# Side-chain changes in a nanobody against a DUF4878 lipoprotein

The target was a DUF4878 domain-containing lipoprotein from Arcobacteraceae. Its site comprised helices and a loop, with hydrophobic side chains lying among charged ones. All structures and binding effects described here were computed, and none was measured.

Target sequence: MKTTIKVSILALSSAILFTACGGESPKDATEKFYNSLKNGDVATFKKYSTDSTQRLMGLTFTMGCFDKDLKQENELSACMKTIFKDLNSFKVVDVKENSKVNATVIVEEKTKDNVKNNILELEKLEDQWKVSINK

Starting nanobody sequence: QVQLVQSGGGLVQAGGSLRLSCAASVRLSDIPLMGWYRQAPGKQRELVADIIVGGGTKYADSGKGRFTISRDNAKNTVYLQMNRLKPEDTAVYYCHAPGFLDLWDDAWGQGTQVTVSS

Modelled complex:
């Protein structure tokens, strides 16, 4: 009797370990993306955004930081921190996985004087969830 | 790869005016920032003016009040109007669109000689 119960508990523990080795969720990728902007983490920004997102945000960065050479990652890092300095916090409040490779994530953004929701589309490309700001 | 083709320039007497043109190979609405630089013999290339896609401008002190940068989206062309030219304005002028990360490179025009005689 005791042996049967212990085997069941161990099997559950083994299943949990296997699921812990799975890929990142759309929520995790969204949080990495937002933290990358706040912290000026260029490598993480590139990892968690599609090329189209990088190109669209490149327009914003170039216009907001035209005194910087944005081919240099340290200068882009400083630009990101400046542009996103007023984003006090963010919270993922909803996730809808529309398919294995598409998700919609709703993010609550708080600035000093304002709270708003932002709706992000995510794509899974080469087993990596990326923020996809398309038109 | 954006390509920039310049025209205008040449020889002008001091006090005169010239208009430089820079035509882009893509829509200007897709180029967030364009600028003009100049390089006199033996000197480093220096900024003259910048213009962003929304129309905001910035000028170096050397040409402020005399030079005007503008854009014409219908013609895919950025202009530099240079008034009250001085011999010190003699240089090769380059238009420029800055690069971003590894997604697009800097684009430079071929250069246009401006010579201001006294």
């Amino acid at each position: 009797m005791k042996t049967t119960i212990k085997v069941s508990i161990l099997a559950l523990s083994s299943a949990i370990l296997f699921t812990a080795c799975g890929g990142e969720s759309p929520k995790d990728a969204t949080e990495k993306f937002y933290n990358s902007l706040k912290n000026g983490d260029v490598a993480t920004f590139k990892k968690y955004s599609t090329d189209s997102t990088q190109r669209l945000m490149g327009l914003t960065f170039t216009m907001g930081c035209f005194d910087k050479d944005l081919k240099q990652e340290n200068e882009l890092s400083a630009c990101m921190k400046t542009i996103f300095k007023d984003l006090n916090s963010f919270k993922v409040v909803d996730v809808k996985e529309n398919s294995k490779v598409n998700a919609t994530v709703i993010v609550e953004e708080k600035t000093k004087d304002n709270v708003k929701n932002n709706i992000l589309e995510l794509e899974k490309l080469e087993d990596q969830w990326k923020v996809s700001i398309n038109k | 790869q954006v390509q920039l083709v310049q025209s205008g320039g040449g020889l002008v007497q001091a006090g005169g005016s010239l208009r430089l043109s820079c035509a882009a190979s893509v829509r200007l609405s897709d180029i967030p920032l364009m600028g003009w630089y100049r390089q006199a013999p033996g000197k480093q290339r220096e900024l003259v003016a910048d213009i962003i896609v929304g129309g905001g401008t910035k000028y170096a002190d050397s040409g402020k009040g005399r030079f005007t940068i503008s854009r014409d989206n219908a013609k895919n062309t950025v202009y530099l109007q240079m008034n009250r030219l001085k011999p010190e304005d003699t240089a090769v002028y380059y238009c420029h669109a800055p690069g971003f990360l590894d997604l697009w490179d800097d684009a430079w025009g071929q250069g246009t000689q401006v010579t201001v005689s006294s």

Residues are numbered sequentially along each chain, without an antibody scheme. At the start, the binder's first two recognition loops, CDR1 and CDR2, lay against target Leu59, Thr62, Met63 and Phe66. The third, CDR3, met a neighboring surface that included target Lys46, Arg55, Phe61, Leu70, Lys71 and Leu76. Each trial altered the working design, meaning the best binder found up to that point.

## Trial 1: Leucine 101 to isoleucine

Applied to the starting design, changing leucine 101 to isoleucine in CDR3 was predicted to disfavor binding strongly. Binder Leu101 had rested against target Lys46 and Leu76, while its backbone hydrogen-bonded to Lys71 and the backbone of Leu70. The variant could not be placed reliably. Isoleucine branches closer to the main chain than leucine, which may have disturbed those bonds.

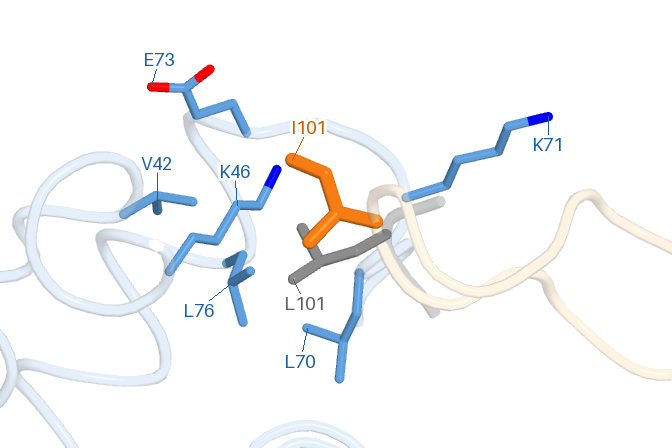
Leucine 101 to isoleucine, with the old side chain gray, the new one orange, and target residues including Lys46, Leu70, Lys71 and Leu76 blue. In every panel, a dashed line is a polar contact in that particular model; a bond that most other predictions lack is treated as absent in the text.

## Trial 2: Aspartate 105 to asparagine

Next came aspartate 105 to asparagine in CDR3, which worsened predicted binding. Binder Asp105 had formed a salt bridge with target Lys71. Asparagine is similar in size but neutral, so the missing charge was the likely cause, although the variant's position on the target was uncertain.

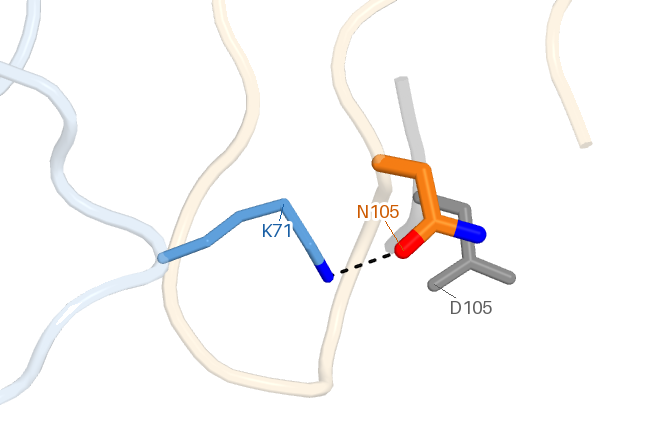
Aspartate 105 to asparagine, beside target Lys71.

## Trial 3: Aspartate 105 to lysine

The computed outcome of aspartate 105 to lysine was a loss of binding. No dependable complex emerged, but the change put a positive charge where target Lys71 had found a negative partner. Both replacements thus suggested that the salt bridge mattered, and binder Asp105 stayed.

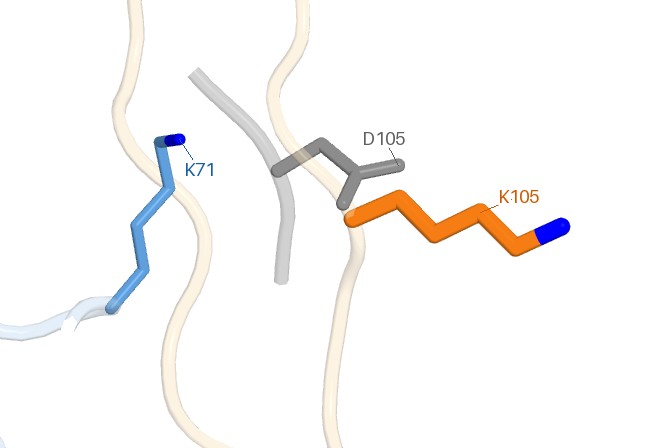
Aspartate 105 to lysine, beside target Lys71.

## Trial 4: Isoleucine 52 to leucine

With isoleucine 52 changed to leucine in CDR2, the binder was expected to bind about as avidly as the working design. Isoleucine had only grazed target Met63, whereas leucine settled against both Met63 and Phe66. The added contact brought no evident advantage, and the change was not kept.

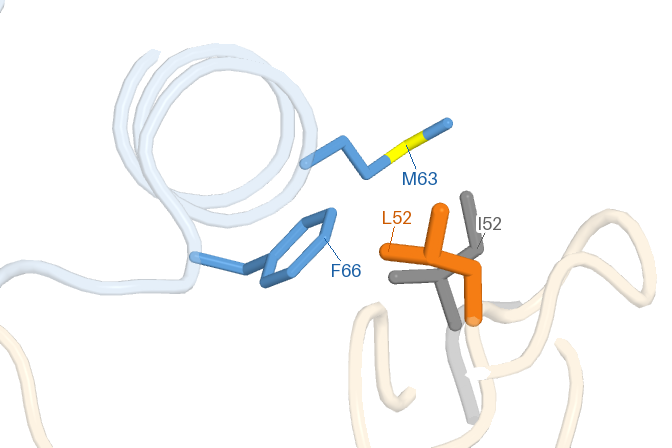
Isoleucine 52 to leucine, with target Met63 and Phe66.

## Trial 5: Glycine 99 to asparagine

In the working design, glycine 99 to asparagine strongly disfavored modelled binding. This CDR3 glycine had made only glancing contact with target Leu70 and Lys71, and the variant had no convincing placement. Glycine fits tight spaces and allows unusual backbone angles, either of which the loop may have needed.

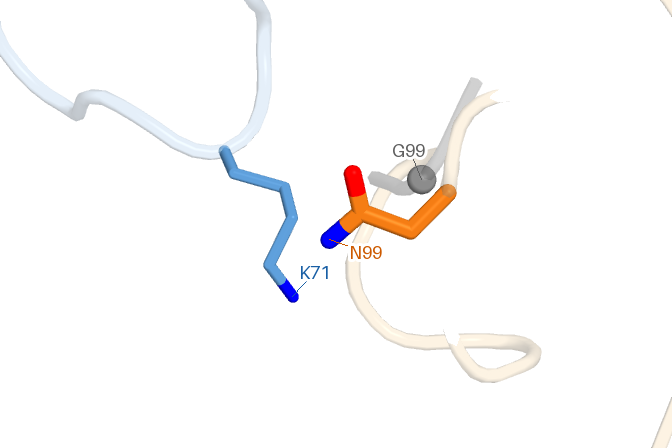
Glycine 99 to asparagine near target Lys71, with the variant laid onto the earlier design's pose.

## Trial 6: Aspartate 50 to glutamate

The next change, aspartate 50 to glutamate in CDR2, left predicted binding about the same. Both side chains merely brushed target Phe66. Lengthening the acid presumably gave the aromatic ring no better partner, and aspartate was retained.

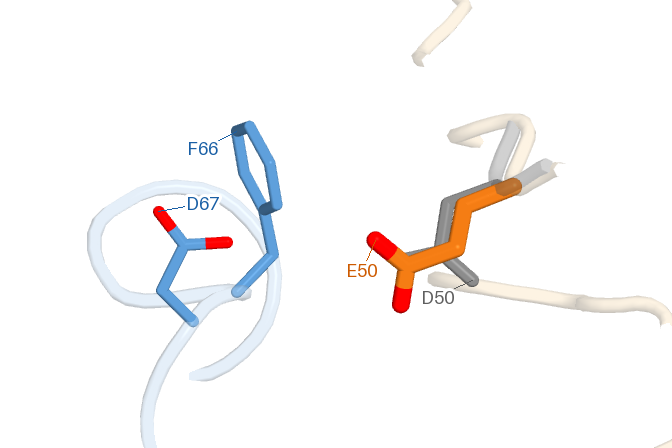
Aspartate 50 to glutamate, with target Phe66 and Asp67.

## Trial 7: Aspartate 50 to leucine

The outcome of aspartate 50 to leucine was a predicted gain in binding. Leucine packed against target Phe66, which aspartate had scarcely reached, and binder Leu47 in the framework joined it there. Binder Phe100 also gained contact with target Thr62. Meanwhile, binder Pro32, Leu33 and Val53 lost their packing against target Thr62, Phe66 and Met63, respectively. Replacing a charge with a hydrocarbon beside the aromatic ring probably outweighed those losses. Leu50 entered the working design.

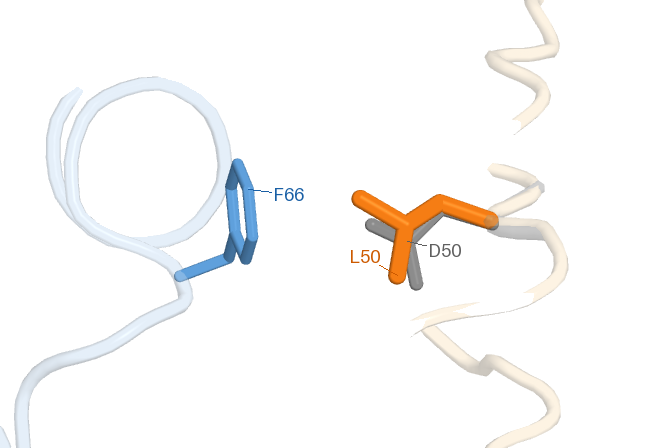
Aspartate 50 to leucine beside target Phe66, with the old binder laid onto the new pose.

## Trial 8: Glycine 99 to valine

The binder with glycine 99 changed to valine was expected to bind far less avidly than the working design. Glycine had lightly touched target Thr62, Leu70 and Lys71, and the variant gave no trustworthy complex. A polar and a nonpolar replacement had now fared alike, pointing to a constraint on space or backbone shape.

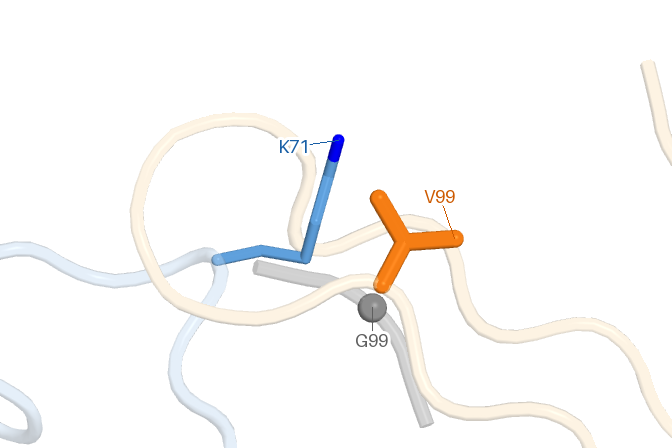
Glycine 99 to valine near target Lys71, with the variant laid onto the earlier design's pose.

## Trial 9: Leucine 101 to arginine

Applied to the working design, leucine 101 to arginine was predicted to disfavor binding sharply. Arginine kept contact with target Leu76 and reached Val42, but brought its positive charge close to Lys46. The backbone hydrogen bonds to target Leu70 and Lys71 disappeared. Repulsion probably contributed, although the isoleucine result suggested that leucine's shape mattered too.

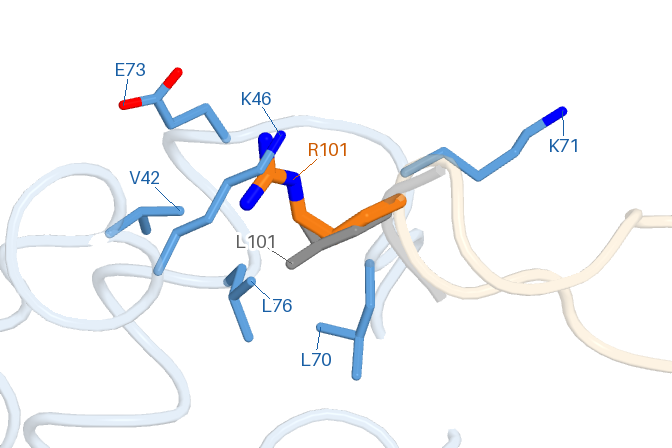
Leucine 101 to arginine, among target Val42, Lys46, Leu70, Lys71 and Leu76.

## Trial 10: Tryptophan 104 to leucine

Then came tryptophan 104 to leucine in CDR3, which greatly worsened computed binding. The broad indole ring had lain against target Arg55 and Gly58, whereas leucine only skimmed Lys71. Binder Phe100 exchanged contact with target Thr62 for Gln54, and binder Asp105 lost its salt bridge to target Lys71. The smaller side chain apparently could neither cover the helix nor hold its neighbors in place.

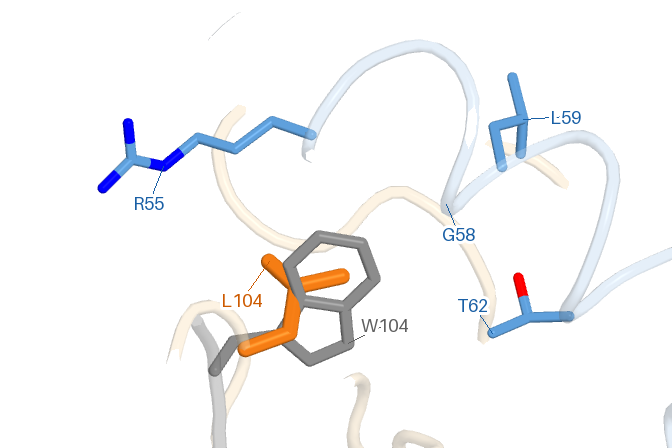
Tryptophan 104 to leucine, with target Arg55, Gly58, Leu59 and Thr62.

## Trial 11: Aspartate 106 to phenylalanine

The predicted outcome of aspartate 106 to phenylalanine in CDR3 was a large loss of binding. Both residues made only marginal contact with target Lys71, so the contacts did not explain the result.

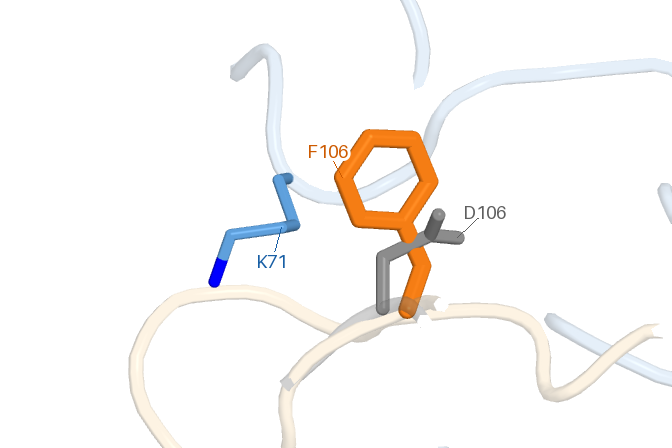
Aspartate 106 to phenylalanine, near target Lys71.

## Trial 12: Leucine 50 to phenylalanine

With leucine 50 changed to phenylalanine, the binder was expected to bind about as avidly as the working design. The ring leaned on target Met63, whereas leucine had met Phe66. Binder Leu33 shifted from target Thr62 to Leu59, and binder Pro98 picked up Thr62. Either hydrophobic residue seemed to suit this patch, and Leu50 stayed.

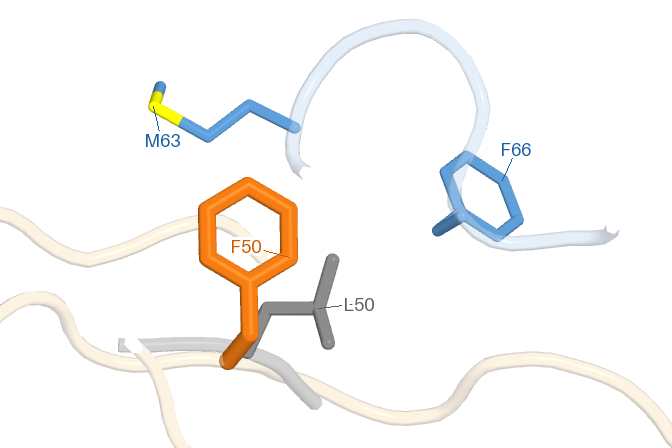
Leucine 50 to phenylalanine, with target Met63 and Phe66.

## Trial 13: Leucine 33 to phenylalanine

In the working design, leucine 33 to phenylalanine in CDR1 disfavored predicted binding. Leucine had contacted target Thr62, and the ring added Leu59 and Met63. Binder Tyr37 gained a hydrogen bond to the backbone of target Phe66, and binder Lys58 reached target Met63. However, binder Phe100 lost contact with target Thr62, and binder Leu103 lost its backbone hydrogen bond to target Arg55. The extra bulk may have gained local contact at the expense of CDR3.

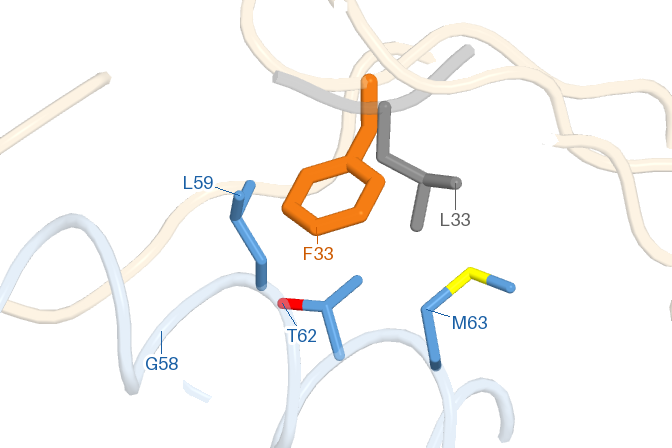
Leucine 33 to phenylalanine, with target Gly58, Leu59, Thr62 and Met63.

## Trial 14: Leucine 33 to proline

The following change, leucine 33 to proline, improved predicted binding. Proline kept the contact with target Thr62. Binder Tyr37 gained a hydrogen bond to the backbone of target Phe66, binder Leu50 and Lys58 came against target Met63, and binder Phe100 parted from target Thr62.

Several of these shifts had also accompanied phenylalanine, but proline preserved the bond from binder Leu103 to target Arg55. Its compact, rigid ring may have allowed the new contacts without unsettling CDR3. Pro33 was carried forward alongside Leu50.

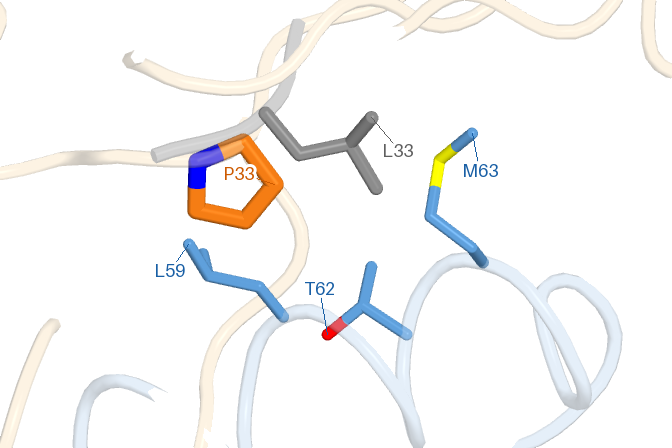
Leucine 33 to proline, with target Leu59, Thr62 and Met63.

## Trial 15: Leucine 103 to proline

The computed outcome of leucine 103 to proline in CDR3 was a large loss of binding. Leucine had packed against target Gln54 and Arg55, with a backbone hydrogen bond to the latter. The variant's placement was unreliable. Proline restricts backbone angles and lacks an amide hydrogen, so it may have distorted this stretch of the loop.

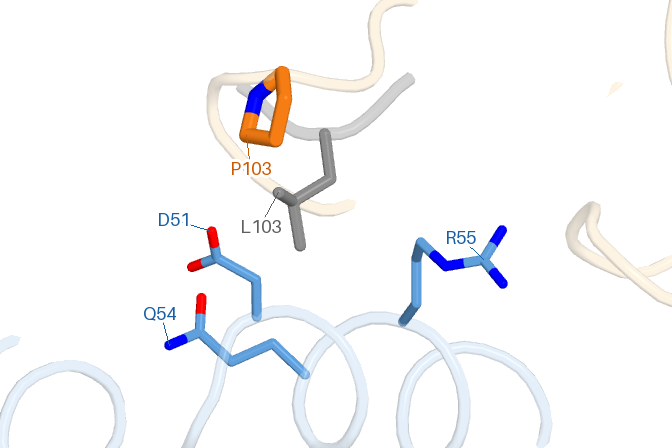
Leucine 103 to proline, with target Asp51, Gln54 and Arg55.

## Trial 16: Isoleucine 52 to methionine

The binder with isoleucine 52 changed to methionine was expected to bind far less avidly than the working design. By now isoleucine sat against target Leu59 and Met63, whereas methionine only brushed Met63. Binder Leu50 and Lys58 also lost contact with that residue, although binder Pro33 gained it and binder Pro32 reached target Leu59 and Thr62. The flexible, unbranched chain perhaps supported CDR2 packing less well than a branched one.

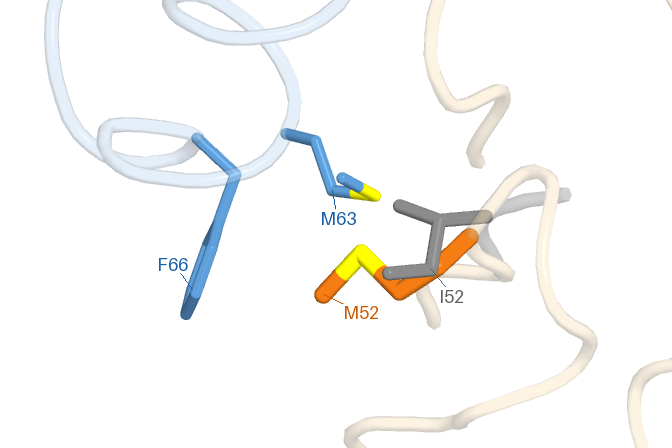
Isoleucine 52 to methionine near target Met63 and Phe66, with the old binder laid onto the new pose.

## Trial 17: Phenylalanine 100 to threonine

Applied to the working design, phenylalanine 100 to threonine in CDR3 strongly disfavored modelled binding. The ring had nestled among target Gly58, Phe61, Leu70 and Leu76. No reliable arrangement was found with threonine, which was probably too small and polar to fill this hydrophobic space.

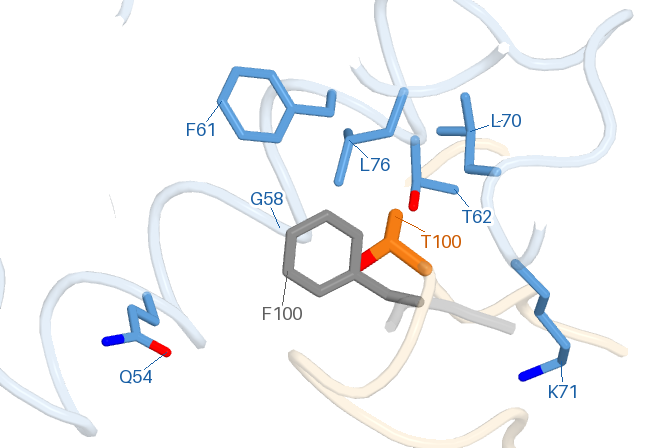
Phenylalanine 100 to threonine, among target Gly58, Phe61, Leu70 and Leu76.

## The final design and the target's preferences

The best design combined aspartate 50 to leucine with leucine 33 to proline. It was predicted to bind far better than the starting nanobody, and its interface was modelled with confidence.

Final sequence: QVQLVQSGGGLVQAGGSLRLSCAASVRLSDIPPMGWYRQAPGKQRELVALIIVGGGTKYADSGKGRFTISRDNAKNTVYLQMNRLKPEDTAVYYCHAPGFLDLWDDAWGQGTQVTVSS

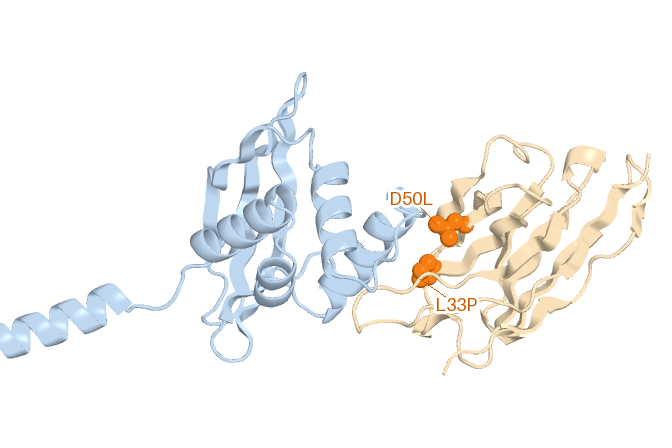
The final complex, with the target pale blue, the binder pale orange, and the changed side chains, Pro33 and Leu50, as orange spheres.

Against the target's Leu59, Thr62, Met63 and Phe66, the predictions favored compact nonpolar packing from the binder: proline at 33, leucine or phenylalanine in place of an acid at 50, and a branched aliphatic residue at 52. They disfavored phenylalanine at 33 and methionine at 52, and added contacts alone did not ensure a gain.

The binder's CDR3 appeared to carry the core of the interface. The predictions favored aromatic Phe100 against target Phe61, Leu70 and Leu76, leucine at 101 with its backbone bonded to the target loop, Leu103 and the broad Trp104 against target Arg55, and acidic Asp105 opposite target Lys71. Within this binder loop, they argued against adding a side chain at Gly99, shrinking either aromatic residue, placing isoleucine or arginine at 101 or proline at 103, removing the negative charge at 105, or replacing Asp106 with phenylalanine.